User: The target is a bacterial tRNA (guanine-N(7)-)-methyltransferase: MNDQSHDSHDDDALAAGQRSESEASQPLHHRRIRSFVTRAGRVSPGQQRAIDELGPRFIVPYAPHVADWDALFGRQAPRILEIGFGMGATTAEIAAARPDDDFIGVEVHEPGVGALLKLIGEQQLGNIRILQHDAVEVLEQMIAPASLDGVHVYFPDPWHKARHHKRRLIQPKFVSLLRSRVKPGGYLHLATDWQNYAEQMLDVLSAEPMLENTADGYAPRPAYRPVTKFERRGLRLGHGVWDLLFRRK

The starting design is a 91-residue minibinder: IDEELREFLEELFEELIKQVSNPEAYFVYREFQRYIERMRRRGRLAGLSEDDFEEKLRELGRENGVDVDRMLEALRRVFELEEFRDLFRRR

Folding the sequences together gives this model.
């Protein structure tokens, strides 16, 4: 989660909501013992209305078992997972342009969930489902091995604080987990505007034995990934953008 | 000490992102991260005061038309934590 280049987390521990821990639980030194001072992000009135009205249809509750995604989407289609969709503009634009694909978006930031739901309603998109939950748990528990046709990780927060990690999301263990959930022939597509994170992503992805780079280093931006207002503003300030596109062997 | 600084930044950005509810605020958050990373790479981060952090957030808010008051409140809360009290210069 967190981030949000949208994209990436806090929660941390953040309360996935399914575990009500009593305050009596002692130290978790626990989980930094700060769980009760952590609050959901602030949602706008429009985001809250979208959560209330569209959430039941488009938010999939986390559960510790593989989900029946074909039933949830009401069809069999190529299945793409986006991790940390942020405010959802890219997700909505891609899903609108690819109506024959199904998109699972994972995000812990409640305003991001509300923002994507607004876009779903405004554009009448039927091919998106949302999980508000930790991405590692979703991948481990809800996504079957070798079941995804693609993975999108766009502009992850370089300061992402994963549940068990105090550092960046894109690390060897996480990439191995992603790879295990992608079909042979499926793809992983990452984008970042942080040069040293782009370097790390390239190194980690290149070291994964069952992934093959589709390019010599960074890829050209695929046409389906739009240049958003966020990205254009950064480009005007001189920030670079790096795409990485790998294939599962 | 470098580890304590890292822990401070992790806490700071976790608390700041909770105050982001729209794309313009998100852009300010990311530009603030870039400023902090630049200062860290130059070895200047520990020489900043809380007032320096606050002024940078205000500057980014003005440049982007974003009200940063809630981000400033969150930043102050992180600076008030006892574990970080000695990391930065006082003014």
């Amino acid at each position: 989660m967190n981030d949000q280049s949208h994209d990436s987390h806090d929660d941390d521990a953040l309360a996935a909501g399914q575990r009500s821990e009593s305050e009596a639980s002692q130290p978790l030194h626990h989980r930094r013992i700060r769980s009760f001072v952590t609050r959901a992000g602030r949602v706008s009135p429009g985001q809250q209305r979208a959560i209330d009205e569209l959430g039941p249809r488009f938010i999939v509750p986390y559960a510790p078992h593989v989900a029946d995604w074909d039933a949830l989407f009401g069809r069999q289609a190529p299945r793409i997972l986006e991790i940390g969709f942020g405010m959802g503009a890219t997700t909505a634009e891609i899903a609108a342009a690819r109506p024959d694909d199904d998109f699972i978006g994972v995000e812990v930031h409640e305003p991001g969930v509300g923002a994507l739901l607004k876009l779903i309603g405004e554009q009448q998109l039927g091919n998106i489902r949302i999980l508000q939950h930790d991405a590692v748990e979703v991948l481990e528990q809800m996504i079957a091995p070798a079941s995804l046709d693609g993975v999108h990780v766009y502009f992850p927060d370089p300061w992402h604080k994963a549940r068990h990690h105090k550092r960046r999301l894109i690390q060897p263990k996480f990439v191995s987990l992603l790879r295990s959930r992608v079909k042979p022939g499926g793809y992983l597509h990452l984008a970042t505007d942080w040069q040293n994170y782009a370097e790390q992503m390239l190194d980690v992805l290149s070291a994964e034995p069952m992934l093959e780079n589709t390019a010599d280093g960074y890829a050209p931006r695929p046409a389906y990934r739009p240049v958003t207002k966020f990205e254009r503003r950064g480009l005007r300030l001189g920030h670079g953008v790096w795409d990485l596109l790998f294939r599962r062997k | 000490i470098d580890e304590e600084l890292r822990e401070f930044l992790e806490e700071l950005f976790e608390e700041l992102i909770k105050q982001v509810s729209n794309p313009e605020a998100y852009f300010v958050y990311r530009e603030f991260q870039r400023y902090i990373e630049r200062m860290r790479r130059r070895g200047r981060l520990a020489g900043l005061s809380e007032d320096d952090f606050e002024e940078k957030l205000r500057e980014l808010g003005r440049e982007n038309g974003v009200d940063v008051d809630r981000m400033l409140e969150a930043l102050r809360r992180v600076f008030e934590l006892e574990e970080f009290r000695d990391l930065f210069r006082r003014r």

Where does it sit?

Model: All structures and binding effects here are computed, not measured. The binder's helix 1 lies against target W159 and K161, and the following loop meets target R42, Q47 and H109. Helix 2 runs across target D157, D193, W194, F230, R233 and H239.

User: If you tried R34F in the binder, what outcome for binding would you anticipate?

Model: A large predicted decline. Binder R34, in helix 2, forms a salt bridge with target D193, hydrogen-bonds to its backbone and to H239, and rests against W194 and H239. Phenylalanine cannot supply those polar bonds, which may matter, but the variant has no reliable placement. The start remains the working design.

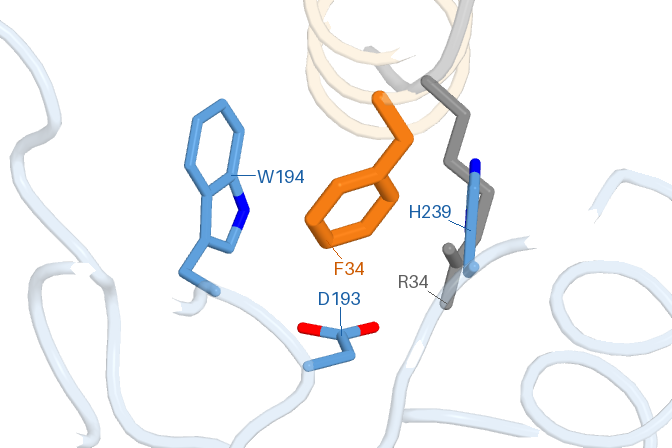
R34F beside target D193, W194 and H239, with the old side chain gray, the new one orange and target residues blue. Only one of the repeated predictions is pictured each time, with dashes for its possible hydrogen bonds; the text follows the consensus of the predictions, so the two can differ.

User: Quick question: does R34F with L81R make the binder bind better?

Model: No, it is predicted to bind far worse. Binder L81 is a loop residue without a stable target contact, and nothing suggests that arginine there compensates for R34F.

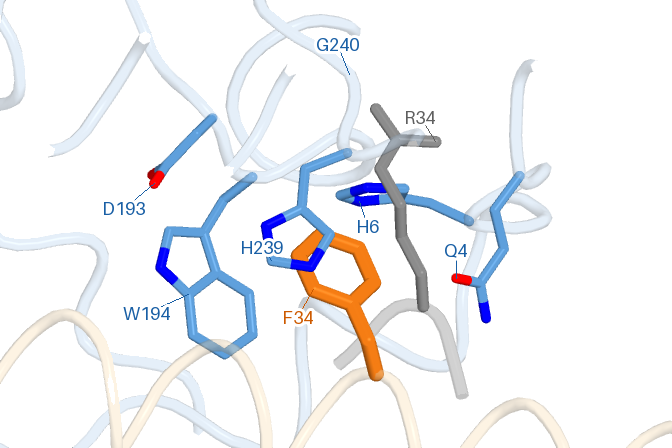
R34F with target residues including D193, W194, H239 and G240.

User: Is binding enhanced by E31F with E37Y?

Model: No, greatly diminished in the prediction. In helix 2, binder E31 hydrogen-bonds to target H239, and binder E37 leans on target W194. Two bulky rings may fit poorly here, but the pose is uncertain and their effects cannot be separated.

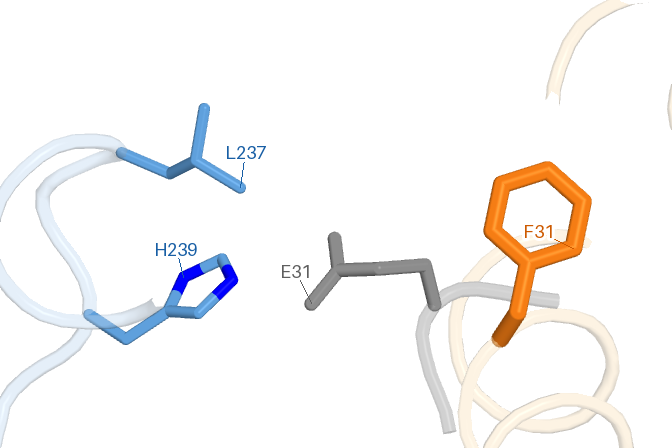
E31F overlaid on the earlier pose, near target L237 and H239.

User: After K18T and E31Y, does it bind more or less avidly?

Model: Much less avidly, the prediction suggests. Binder K18, in helix 1, originally touches target D10. Threonine is shorter and uncharged, while tyrosine replaces the carboxylate bonded to target H239. With no dependable pose, either could be responsible.

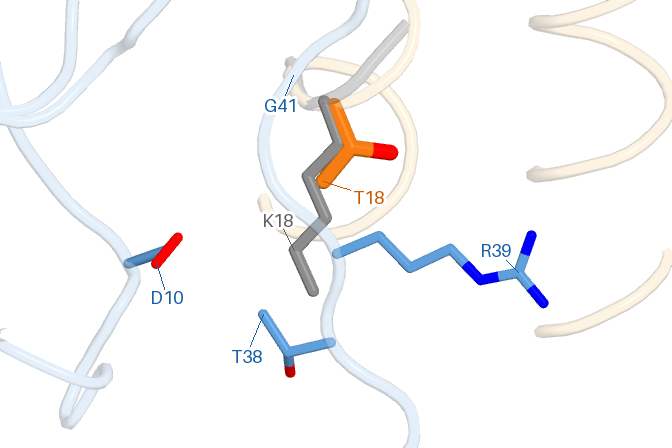
K18T overlaid on the earlier pose, near target D10, T38, R39 and G41.

User: What would you anticipate from E24I?

Model: A steep decline in predicted binding. Binder E24, early in helix 2, forms a salt bridge with target R233. The new contacts are unresolved, but isoleucine cannot pair with that charge, so the acid probably matters.

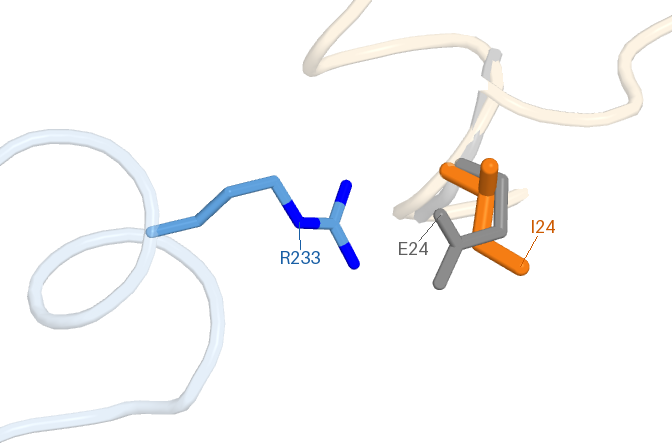
E24I overlaid on the earlier pose, beside target R233.

User: Does K18E with R34F make it bind better?

Model: No, modelled binding is far worse, with no settled pose. The arginine paired with target D193 goes, and an acid replaces the lysine near target D10. Repulsion is possible there, although R34F alone already causes a large loss.

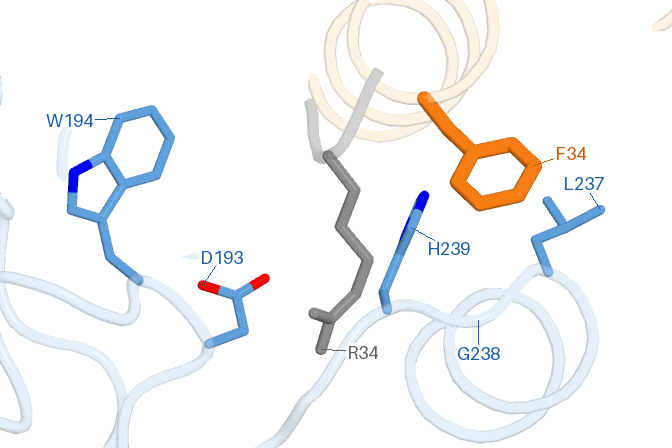
R34F among target D193, W194, L237, G238 and H239.

User: Is binding enhanced by the R70M variant?

Model: No, it is predicted to be sharply diminished. Binder R70, in helix 4, lies against target R42 despite their like charges. Methionine should relieve that repulsion, yet the variant cannot be placed reliably. The contacts do not explain this result.

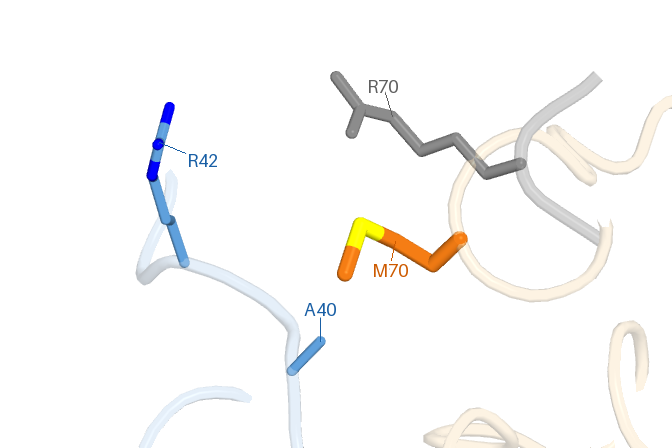
R70M near target A40 and R42.

User: After R34Y and E37S, is binding more or less avid?

Model: Less avid, by prediction. Tyrosine cannot keep the salt bridge to target D193, and serine has less reach toward target W194. These are only possible causes, since the new arrangement is uncertain.

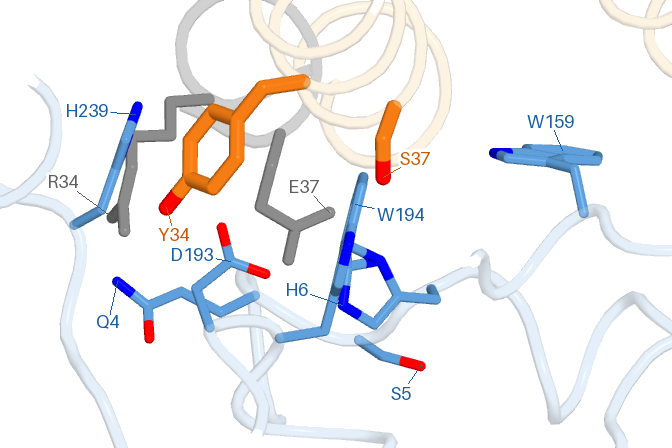
R34Y and E37S with target residues including W159, D193, W194 and H239.

User: If you tried F27L with R34F, what would you expect?

Model: A predicted decline. Binder F27, in helix 2, nestles against target F230, R233 and L237. Leucine stays hydrophobic but offers less surface. Without a trustworthy pose, and with R34F present, its contribution is unclear. The working design is still the start.

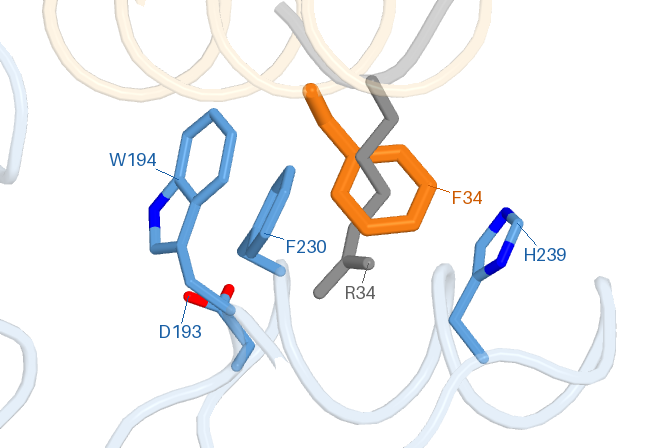
R34F near target D193, W194, F230 and H239.

User: Quick question: does N22D make it bind better?

Model: Yes, predicted binding goes up, and N22D enters the working design. This binder loop residue only grazes target M87, before and after, so contacts do not explain the gain. The pose shifts, and aspartate might stabilize the start of helix 2, as it often does at helix amino ends.

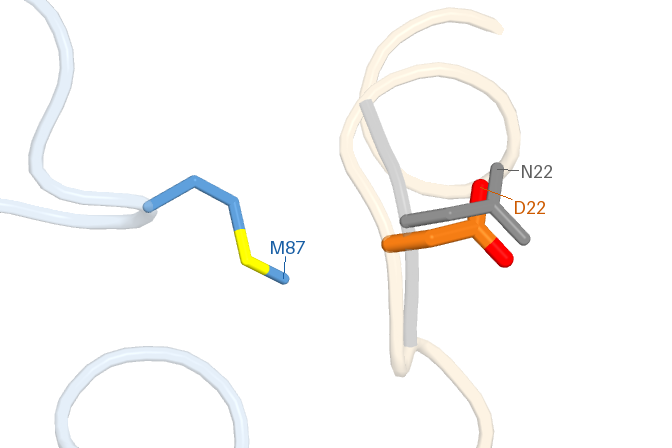
N22D beside target M87.

User: Is binding enhanced by E31L?

Model: No, diminished in the model, so binder E31 stays. Leucine gives up the hydrogen bond to target H239 and instead touches target F230 and R233. The binder shifts, and its E24 loses the salt bridge to target R233. The new packing apparently does not repay those polar losses.

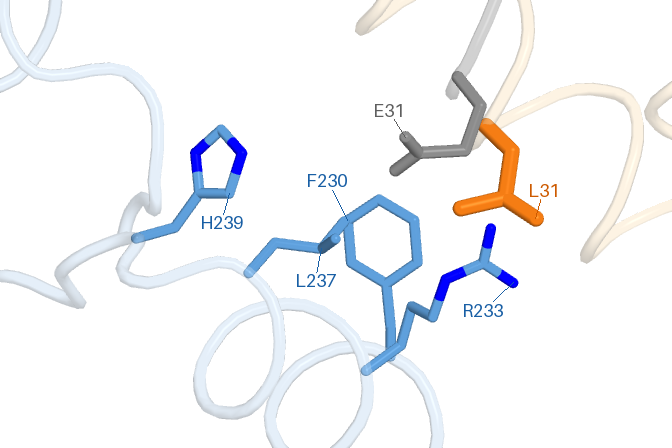
E31L among target F230, R233, L237 and H239.

User: After Q19E, does it bind more or less avidly?

Model: Apparently neither; predicted binding looks unchanged. Binder Q19, in helix 1, just brushes target A40, whereas glutamate forms a salt bridge with target R42 in a shifted pose. The cost of stripping water from the charges may offset their attraction. Q19E is not kept.

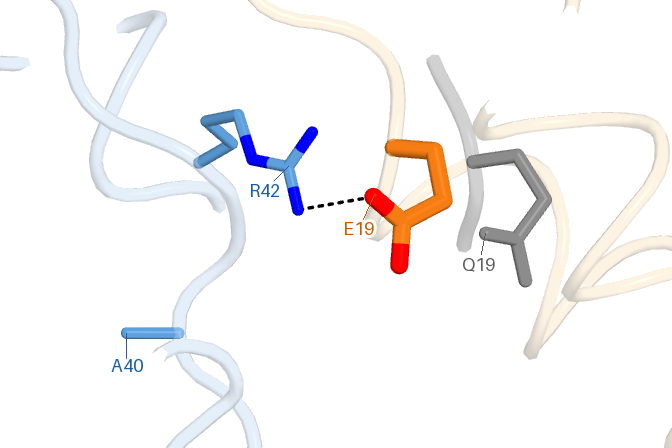
Q19E near target A40 and R42.

User: What outcome would you anticipate from R6E with E24D?

Model: A predicted improvement, and both join the working design. Binder R6, in helix 1, sits against the similarly charged target R167. Glutamate turns that into a salt bridge and also touches target W159. Binder D24 keeps the bridges that E24 makes at this stage with target K229 and R233, while binder E11 loses its bridge to target K161. Charge reversal is a plausible cause, but this trial isolates neither substitution.

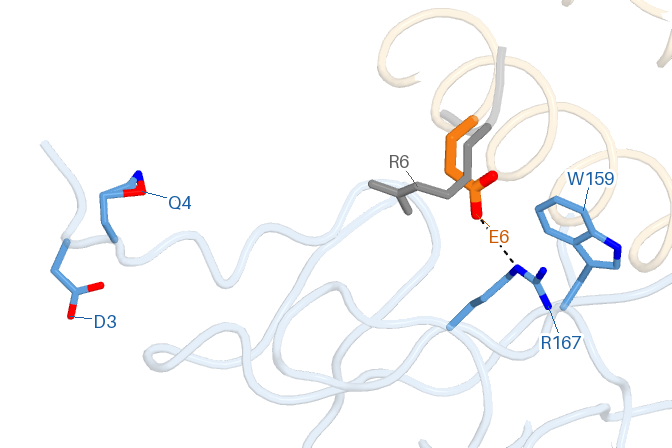
R6E with target D3, Q4, W159 and R167.

User: Does K18L make it bind better?

Model: No, computed binding stays about the same, and binder K18 remains. Both residues bond to target R42 backbone to backbone, which needs no particular side chain. Leucine adds contact with target R39, and binder E15 gains a salt bridge there, but binder V20 stops resting against target H109 as the pose shifts. These changes may cancel.

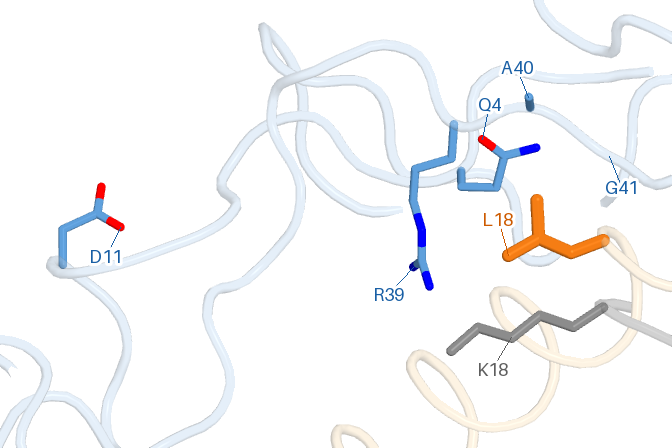
K18L near target residues including R39, A40 and G41.

User: Is binding enhanced by L9V with F27D?

Model: No, predicted binding is greatly diminished, so neither is kept. In helix 1, binder V9 still touches target W159, as leucine does. Binder F27 spans target F230, R233, G234 and L237, but aspartate reaches only F230. The pose moves, and binder E6 loses target W159 and R167. Putting a small acid on a largely nonpolar patch is the likelier problem, though valine may contribute.

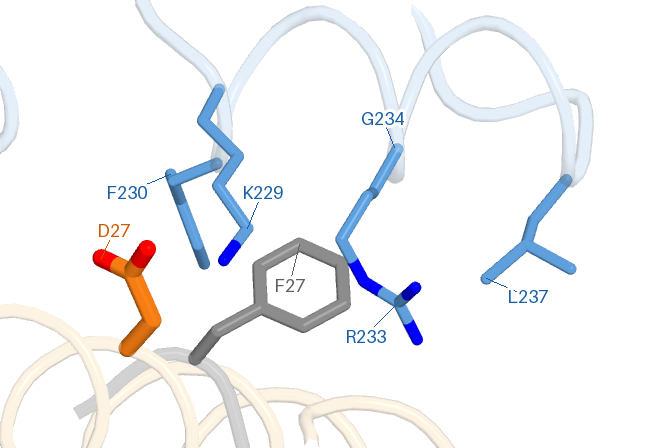
F27D among target K229, F230, R233, G234 and L237.

User: After S21L and Y29F, does it bind more or less avidly?

Model: Far less avidly, according to the model, so the working design stands. Binder S21, in the loop, has a backbone hydrogen bond with target Q47, whereas leucine makes no lasting contact. In helix 2, Y29F removes the hydroxyl bonded to target D157, and the ring meets target F36 in a different pose. Either lost bond could help hold the binder's orientation.

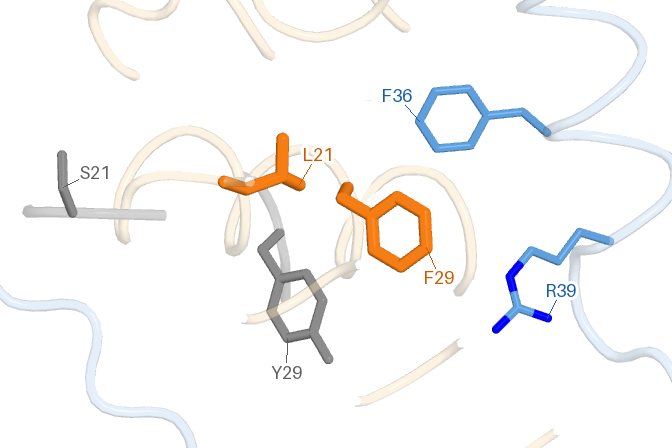
S21L and Y29F near target F36 and R39, with the old binder overlaid on the new pose.

User: If you tried R34F with R70F, what would you anticipate?

Model: An improvement in predicted binding, and both are carried forward. Binder F34 loses arginine's polar bonds but still lies against target D193, W194 and H239. Binder F70 keeps contact with target R42 without the repulsion, and adds target H9. The pose shifts, bringing binder E31 against target L237 and reducing contact with target H109.

R34F alone fares far worse in the starting design, so R70F or the substitutions already kept may accommodate or outweigh it. Given R70M, charge removal alone is a doubtful explanation, and a ring against target R42 may matter. Neither substitution can take sole credit.

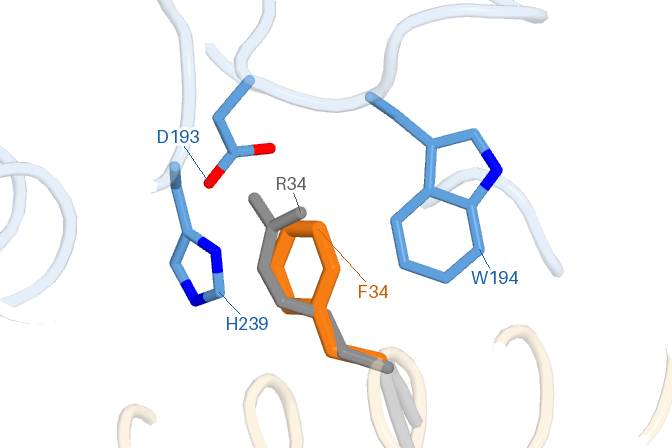
R34F beside target D193, W194 and H239.

User: Which design is best overall?

Model: The one carrying R6E, N22D, E24D, R34F and R70F. It is predicted to bind far better than the start, with a confidently modelled interface.

Its sequence is: IDEELEEFLEELFEELIKQVSDPDAYFVYREFQFYIERMRRRGRLAGLSEDDFEEKLRELGRENGVDVDFMLEALRRVFELEEFRDLFRRR

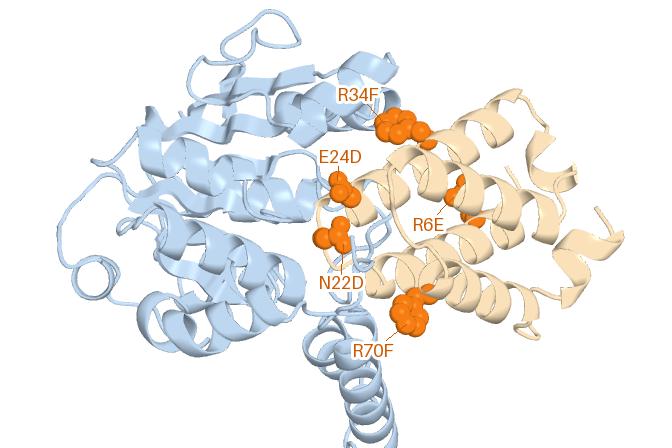
The final complex, with the target pale blue, the binder pale orange and side chains that differ from the start as orange spheres.

User: What does this target want from a binder?

Model: The predictions favor hydrophobic packing bordered by matched polar groups. Binder L9 and F13 cover target W159, while binder Y26 and F27 meet target F230. Around them, the favored design has an acid at binder position 24 for target K229 and R233, binder E31 for target H239, and binder Y29 and Q33 for target D157.

Aspartate at binder position 22 helps on its own. Glutamate at 6 is favored together with aspartate at 24, and phenylalanines at 34 and 70 are supported only as a pair in the improved background.

The predictions argue against hydrophobic replacements at binder positions 24 and 31, against combinations that put an acid at 27 or disturb S21 and Y29, and against R34F or R70M alone in the starting design. Extra contacts at binder positions 18 and 19 bring no clear predicted gain.